Substitutions in a minibinder against a TF-B3 domain-containing protein

The target is a TF-B3 domain-containing protein from Myrtoideae.

Target sequence: MEKRLTHSDLGHLSRLLIGQDLVKSHFLRWMSEETVRQVESGQGADVIVRDMDTSSEHRLVFVFWASSGSYVLKGGWIKEFVKRRGLATGDEVGIYWEPIASEFHFSLLHRAN

Starting binder sequence: NKEEERAKRILREMADRLEALAKELAKKVDKLPKKLQKQTRKMLKQARELIKEDRKRLETEPLTKRGFNKIKFVLQYFIVAFKRLLAIAKKQ

Structure prediction before any mutation:
Amino acid sequence: MEKRLTHSDLGHLSRLLIGQDLVKSHFLRWMSEETVRQVESGQGADVIVRDMDTSSEHRLVFVFWASSGSYVLKGGWIKEFVKRRGLATGDEVGIYWEPIASEFHFSLLHRAN
Amino acid sequence: NKEEERAKRILREMADRLEALAKELAKKVDKLPKKLQKQTRKMLKQARELIKEDRKRLETEPLTKRGFNKIKFVLQYFIVAFKRLLAIAKKQ
């Protein structure tokens, strides 16, 4: 739901890390079985992330990384969000799954500095 | 101050909008595909609780920019979802 960005979320890995408890409680049970299979397989599911602040859509990949036991949004995170929105360590973002259109909603809630 | 009161007014109007959508959707839940009905009833309950909490906070607490953004984001989420659900119900 809400996440404070870490240094690694802004780094060269080009991904937003989301905790397992948040993903399981808020996202997975609302996704179709095919989407869950793609995410959990490590191949990843193509998803739309809608920026509610700018009214824009961005295509990313939602995937489970077994090596770290973590879910991530990747495949353009730096270009489409970090650089475009000027995100920094400590910024707070909101992430929701909208199950009717099968998309994520994003908002920048607070700038740290 | 005037900016804070304007911000509170925007959020109250959004809460009023969501409440109206929720009331309309509640009348049409049975017209939705069966697989969506249970989920919709859960979202309606969550939205009613959210509206009650937000109205209380807006009446009793100062509104920061962070608080405004957080409340707006969650209200927008439900407004978008309920408008989509109403559109589905009208097609049935």
């Amino acid at each position: 739901m809400e996440k404070r960005l870490t240094h690694s979320d802004l780094g060269h890995l080009s991904r937003l890390l989301i905790g397992q408890d948040l993903v399981k409680s808020h996202f997975l049970r609302w996704m179709s079985e095919e989407t869950v299979r793609q995410v959990e397989s490590g191949q990843g599911a193509d998803v739309i992330v809608r920026d509610m602040d700018t009214s824009s859509e961005h295509r990313l990949v939602f995937v489970f990384w077994a090596s770290s036991g973590s879910y991530v949004l990747k495949g353009g995170w730096i270009k489409e969000f970090v650089k475009r929105r000027g995100l920094a360590t400590g910024d707070e973002v909101g992430i929701y799954w909208e199950p009717i259109a099968s998309e994520f909603h994003f908002s920048l809630l607070h700038r740290a500095n | 101050n005037k900016e804070e009161e304007r911000a509170k007014r925007i959020l109250r109007e959004m809460a009023d909008r969501l409440e109206a959508l929720a009331k309309e959707l509640a009348k049409k839940v049975d017209k939705l595909p069966k697989k969506l009905q249970k989920q919709t009833r859960k979202m309606l309950k969550q939205a009613r609780e959210l509206i009650k909490e937000d109205r209380k906070r807006l009446e009793t607490e100062p509104l920061t920019k962070r608080g405004f953004n957080k409340i707006k984001f969650v209200l927008q989420y439900f407004i978008v979802a309920f408008k989509r659900l109403l559109a589905i119900a009208k097609k049935q």

All structures and outcomes described here are computed predictions, plausible but not verified by measurement.

Round 1 makes Q39M in helix 2 of the binder, and the result is a large gain in predicted affinity. The glutamine rests against the target's W30; methionine keeps that contact and also reaches P99 and I100. Elsewhere, binder Y77 comes to lie against target H105. Tryptophan, proline and isoleucine make a greasy patch, which presumably suits a flexible thioether better than a polar amide. This design becomes the incumbent.

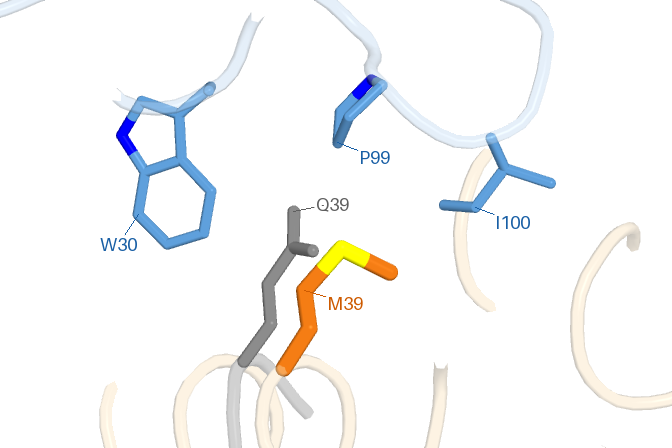
Q39M with target W30, P99 and I100; the old side chain is gray, the new one orange and the target's residues blue. Here and below, any dashes link polar atoms that lie close in one sampled model; the text counts only contacts that most of the models share.

Round 2 tries K42F, also in helix 2, which appears neutral for predicted binding. Lysine and phenylalanine both lean on target W30, and the ring finds no additional partner. The lysine's methylene chain may already supply what nonpolar contact is useful here. The incumbent stands.

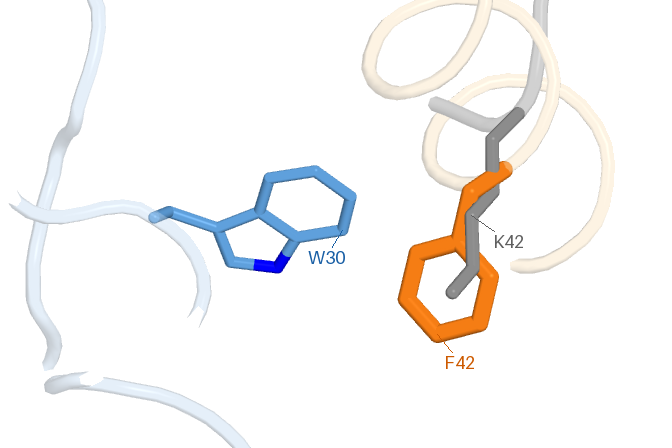
K42F beside target W30.

In round 3, V74Y in helix 3 probably improves binding, according to the model. Valine sits against target Y96. Tyrosine instead lies along target E2 and hydrogen bonds both to it and to the backbone of M1. Binder K70 gives up its salt bridge to E2, and binder F73 its contact with target M52, but the new polar contacts seem to outweigh these losses. V74Y is carried forward with Q39M.

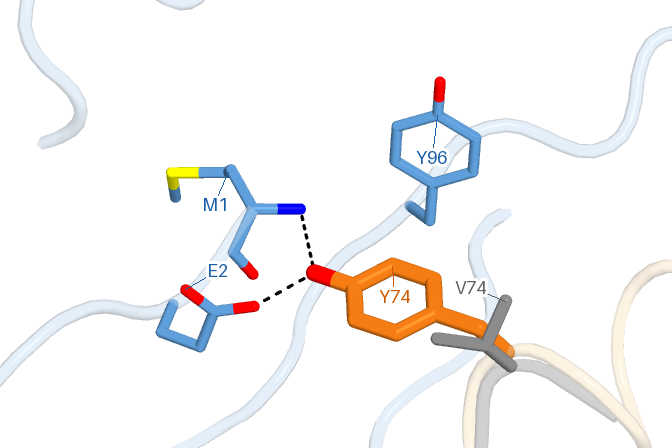
V74Y with target M1, E2 and Y96.

With R84M in round 4, the modelled complex seems far more loosely bound. The arginine, toward the end of helix 3, forms salt bridges with target E98 and E103 and touches I100 and A101, despite the like charge of target R50 nearby. The methionine variant cannot be placed reliably on the target. I read this as the pairing with the glutamates being worth much more than any relief from repulsion, and R84 stays.

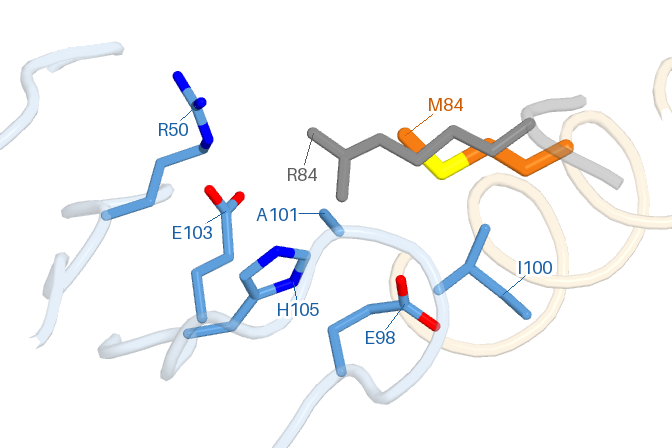
R84M among target R50, E98, I100, A101, E103 and H105.

Round 5 tests R84K, and this variant is predicted to perform far worse against the target than the incumbent. Lysine keeps the bridge to target E98 and the contact with I100, but loses E103 and A101. Binder K70 regains its bridge to target E2, while binder Y77 and V80 come away from target H105, and Y77 from W97 too. Positive charge alone is apparently insufficient: arginine's longer, forked side chain may be needed to span both glutamates. The substitution is dropped.

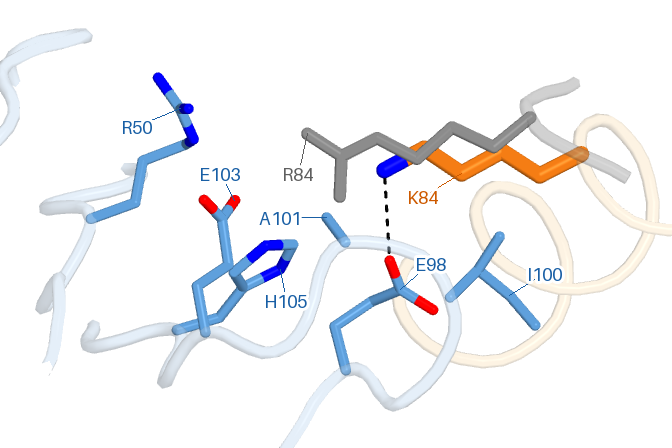
R84K among target R50, E98, I100, A101, E103 and H105.

Modelling F73R in round 6 suggests much poorer binding. The phenylalanine projects from helix 3 onto the target's strands, covering G94, I95, Y96, H105, F106, S107 and L109. With arginine, no dependable bound arrangement emerges. The likely cost is trading a well-fitted nonpolar ring for a polar group that is expensive to strip of water. The incumbent keeps F73.

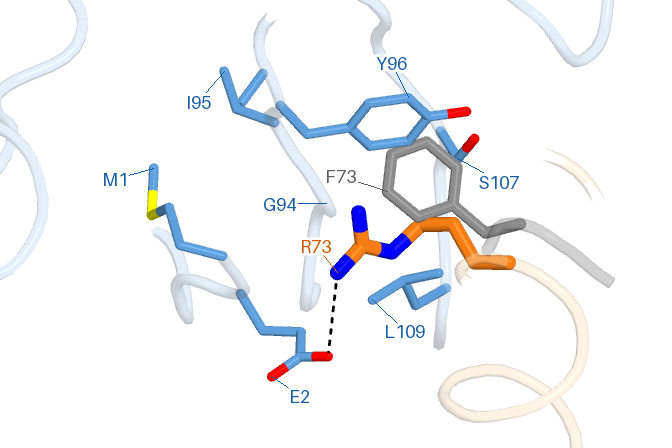
F73R with target M1, E2, G94, I95, Y96, S107 and L109.

Round 7 combines A81L and R84M in helix 3, and much predicted affinity is lost as a result. Alanine touches target E98, whereas leucine meets P99 and I100. Methionine lies against target E98, I100 and A101 but cannot make the arginine's salt bridges. Among other shifts, binder M39 and M43 lose target I100 while binder L36 gains it. Since R84M is very damaging alone, it could account for this outcome, and the leucine's new contacts do not rescue it. Neither is kept.

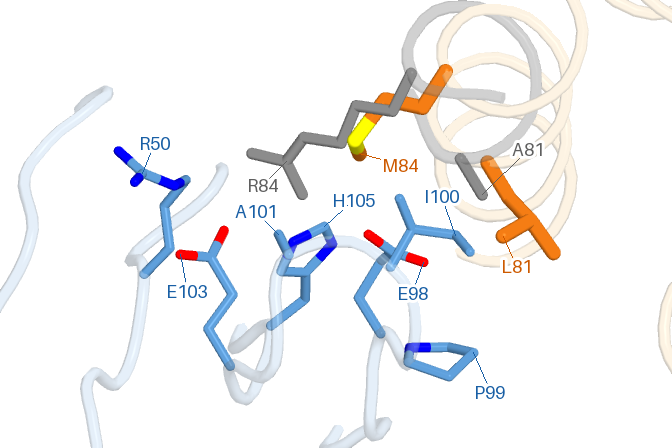
A81L and R84M with target R50, E98, P99, I100, A101, E103 and H105.

Round 8 introduces N69W in helix 3, which appears to compromise predicted binding severely. The asparagine nestles against target L109 and hydrogen bonds to its backbone. The model finds no trustworthy placement for the tryptophan variant, so the cause is uncertain, but an indole may simply be too large this close to the target's strand. The incumbent is unchanged.

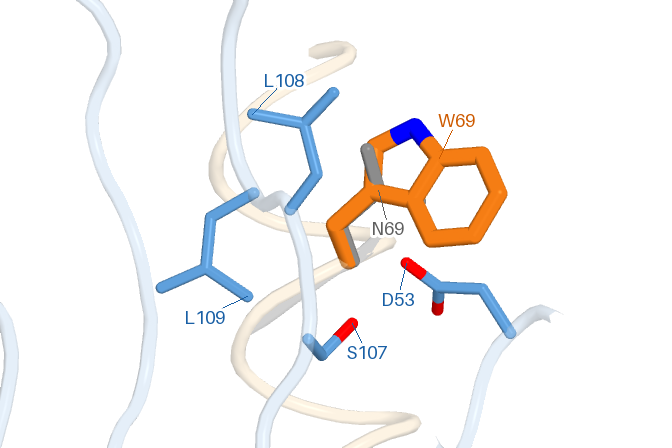
N69W laid onto the earlier design's pose, with target D53, S107, L108 and L109.

In round 9, M39K probably impairs binding, and by a large computed margin. Where methionine spans target W30, P99 and I100, lysine only grazes W30. Both side chains are long and flexible, so this result, like the comparison with glutamine, suggests that the patch rewards nonpolar character rather than reach alone. M39 is retained.

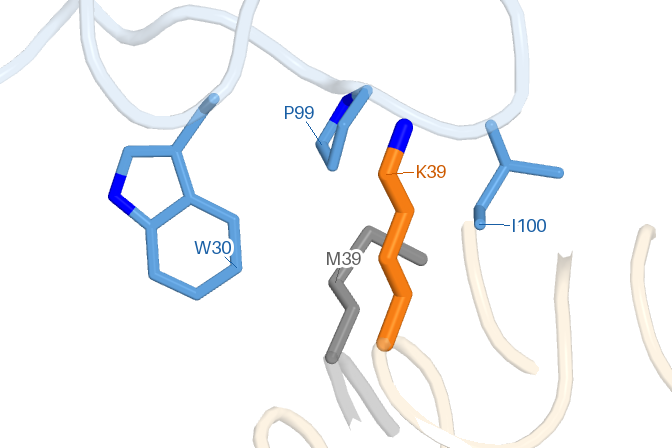
M39K with target W30, P99 and I100.

With K42E and Y77N together in round 10, the modelled complex seems more tightly bound. The glutamate still leans on target W30 and adds a salt bridge to R29, which lysine could not offer. In helix 3, the tyrosine contacts target Y96, W97, E98 and H105, with a hydrogen bond to the W97 backbone; the smaller asparagine keeps Y96 and H105 and hydrogen bonds to the histidine instead.

The neighbours adjust as well. Binder M43 gains target P99 and binder R84 settles against target E98, while binder M39 and M43 leave target I100 and binder V80 eases off target H105. Either new polar interaction could explain the gain, and their contributions cannot be separated. Both substitutions join the incumbent.

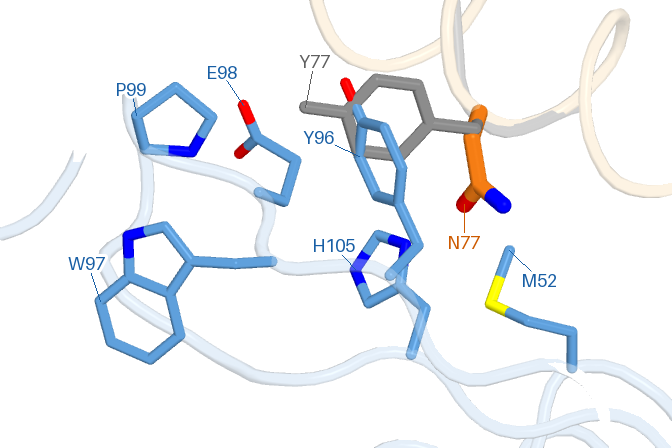
Y77N with target M52, Y96, W97, E98, P99 and H105.

Modelling M43A in round 11 suggests poorer binding. This helix 2 methionine lies against target W30 and P99, and alanine is left with only a faint contact to W30. Shortening it presumably uncovers part of the nonpolar patch it shares with binder M39, so M43 stays.

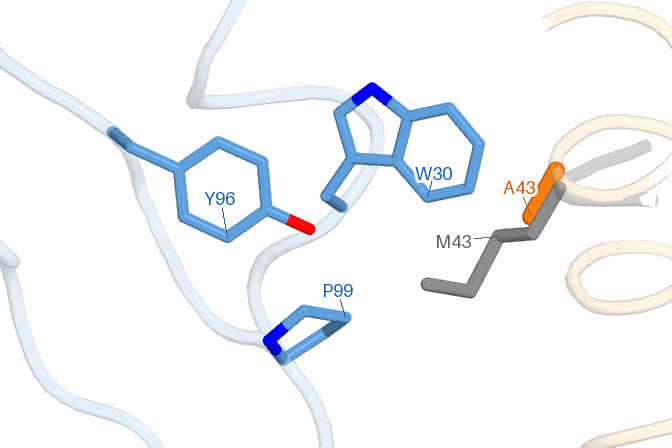
M43A with target W30, Y96 and P99.

Round 12 makes Q76M in helix 3, and predicted affinity is neither gained nor lost. Glutamine rests on target M52, while the new methionine merely brushes it. That contact seems to count for little, and a more hydrophobic side chain does not automatically pack better. The incumbent remains.

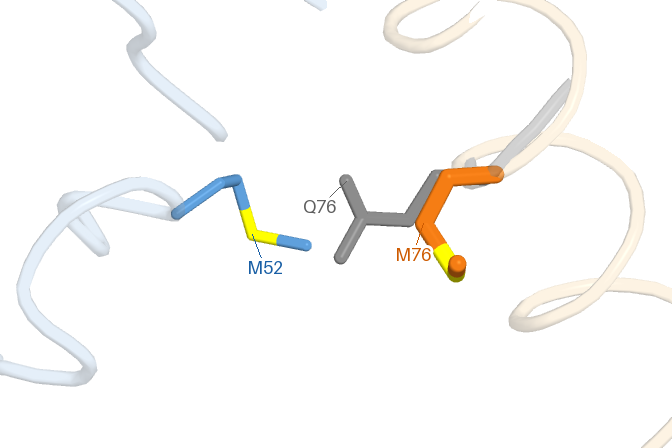
Q76M beside target M52.

Round 13 pairs K70R with V80I in helix 3, a combination that appears neutral in the predictions. In the incumbent, K70 runs alongside target E2 and forms salt bridges with both E2 and E92; arginine keeps only the E2 interactions. Isoleucine makes firmer contact with target H105 than valine does. A small loss and a small gain may cancel, or neither may matter. The pair is not adopted.

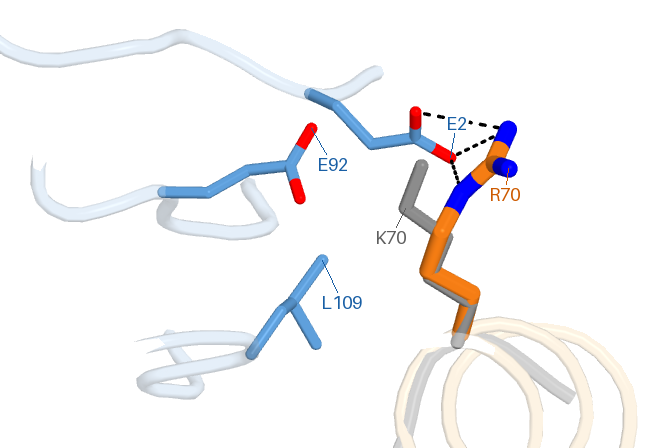
K70R with target E2, E92 and L109.

In round 14, K70G probably impairs binding, by the model's estimate. Removing the side chain eliminates the salt bridges to target E2 and E92, leaving only a glancing contact with L109. The lost charge pairing is a plausible cause, although glycine also tends to destabilize a helix. K70 is kept.

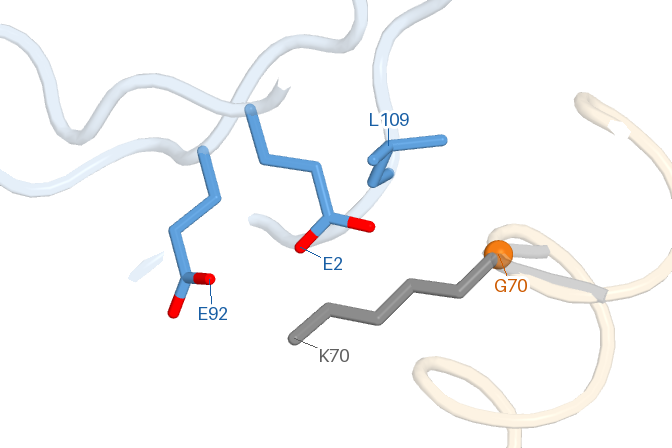
K70G with target E2, E92 and L109.

With Q46M in round 15, the modelled complex seems just as tightly bound. This helix 2 glutamine skims target R29 and W30, and methionine settles more fully against W30. The closer contact brings no evident benefit, and the structure does not show why. The incumbent stands.

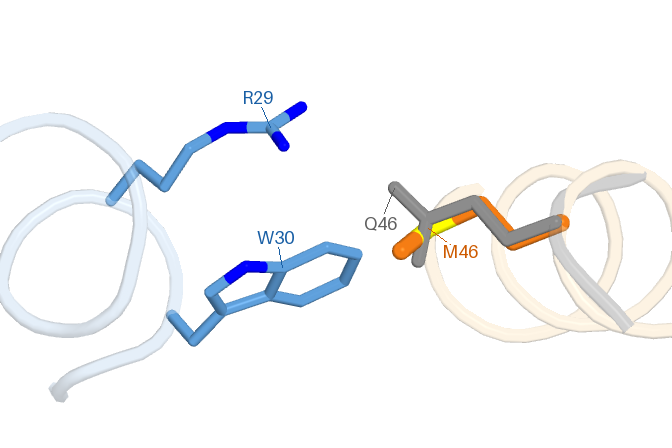
Q46M with target R29 and W30.

Round 16 tests Q76M with N77D, and the variant is predicted to perform far worse than the incumbent. Beforehand, Q76 touches target M52, and N77 sits against target Y96 and H105, hydrogen bonding to the latter. Afterward, there is no convincing model of the complex. Q76M alone is neutral on the same incumbent, which points to the aspartate. It has nearly the shape of asparagine but lacks the amide donor and brings negative charge near target E98, either of which could hurt. Both substitutions are discarded.

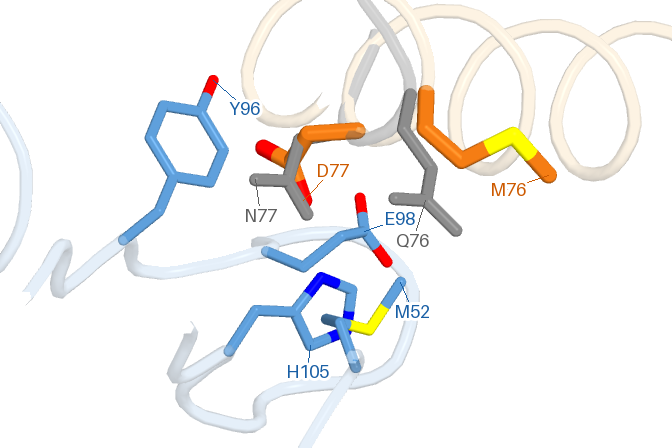
Q76M and N77D with target M52, Y96, E98 and H105.

Modelling F73N in round 17 suggests much poorer binding. The incumbent's ring covers target G94, I95, Y96, H105, S107 and L109, and with asparagine the binder's position becomes uncertain. A small neutral polar residue thus fails here as a long charged one does, which argues that this surface needs broad nonpolar cover. F73 stays.

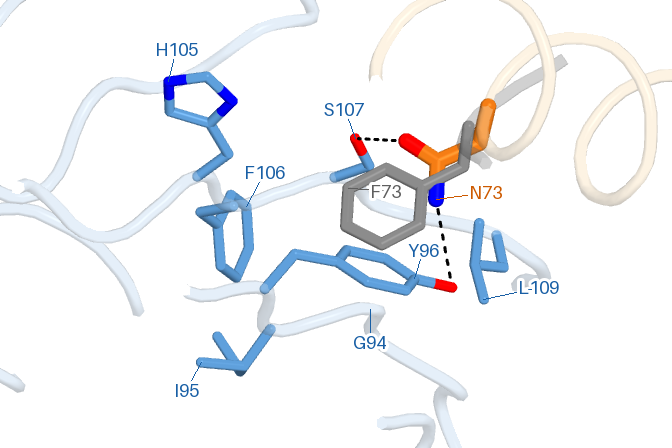
F73N with target G94, I95, Y96, H105, F106, S107 and L109.

Round 18 makes N69L, with no real gain or loss of predicted affinity. Leucine maintains contact with target L109 but gives up the hydrogen bond to its backbone. That bond therefore seems dispensable, or replaceable by nonpolar contact, which supports bulk as the trouble with tryptophan here. The incumbent keeps N69.

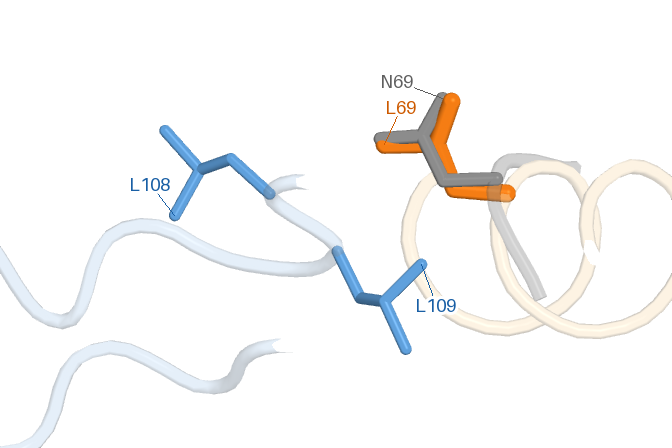
N69L with target L108 and L109.

The best design overall is the one from round 10, carrying Q39M, K42E, V74Y and Y77N. It is predicted to bind far better than the starting design, and its interface is modelled with confidence.

Final binder sequence: NKEEERAKRILREMADRLEALAKELAKKVDKLPKKLQKMTREMLKQARELIKEDRKRLETEPLTKRGFNKIKFYLQNFIVAFKRLLAIAKKQ

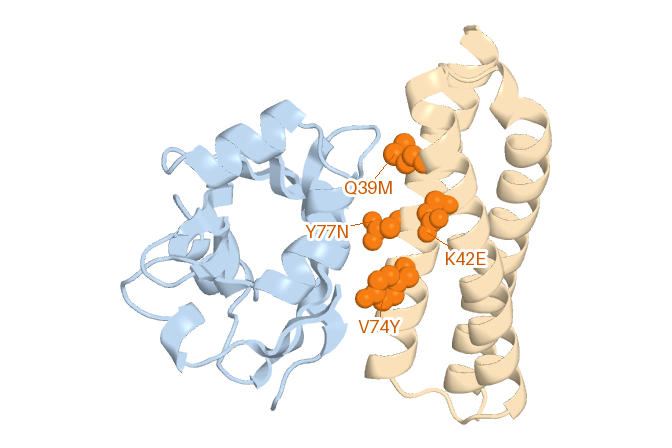
The whole final complex, with the target pale blue, the binder pale orange and the side chains that differ from the start as orange spheres.

For this target, the predictions favor a nonpolar anchor on the strands, flanked by well-matched charges. On binder helix 3, that means phenylalanine at 73, over the surface around target Y96 and L109, and arginine at 84, bridging target E98 and E103. A positive side chain at binder position 70 suits target E2 and E92, and tyrosine at 74 adds hydrogen bonds to the target's N-terminal residues. On helix 2, long nonpolar side chains at 39 and 43, methionine in both cases, cover target W30 and P99. Glutamate at binder position 42, facing target R29, and asparagine at 77, facing target H105, are favored as a pair.

The predictions argue against polar replacements for binder F73, against methionine or even lysine at 84, and against lysine at 39, tryptophan at 69, truncation at 43 or 70 and probably aspartate at 77. Extra hydrophobicity from phenylalanine at 42, leucine at 69 or methionine at 46 or 76 is tolerated, but is not expected to strengthen binding.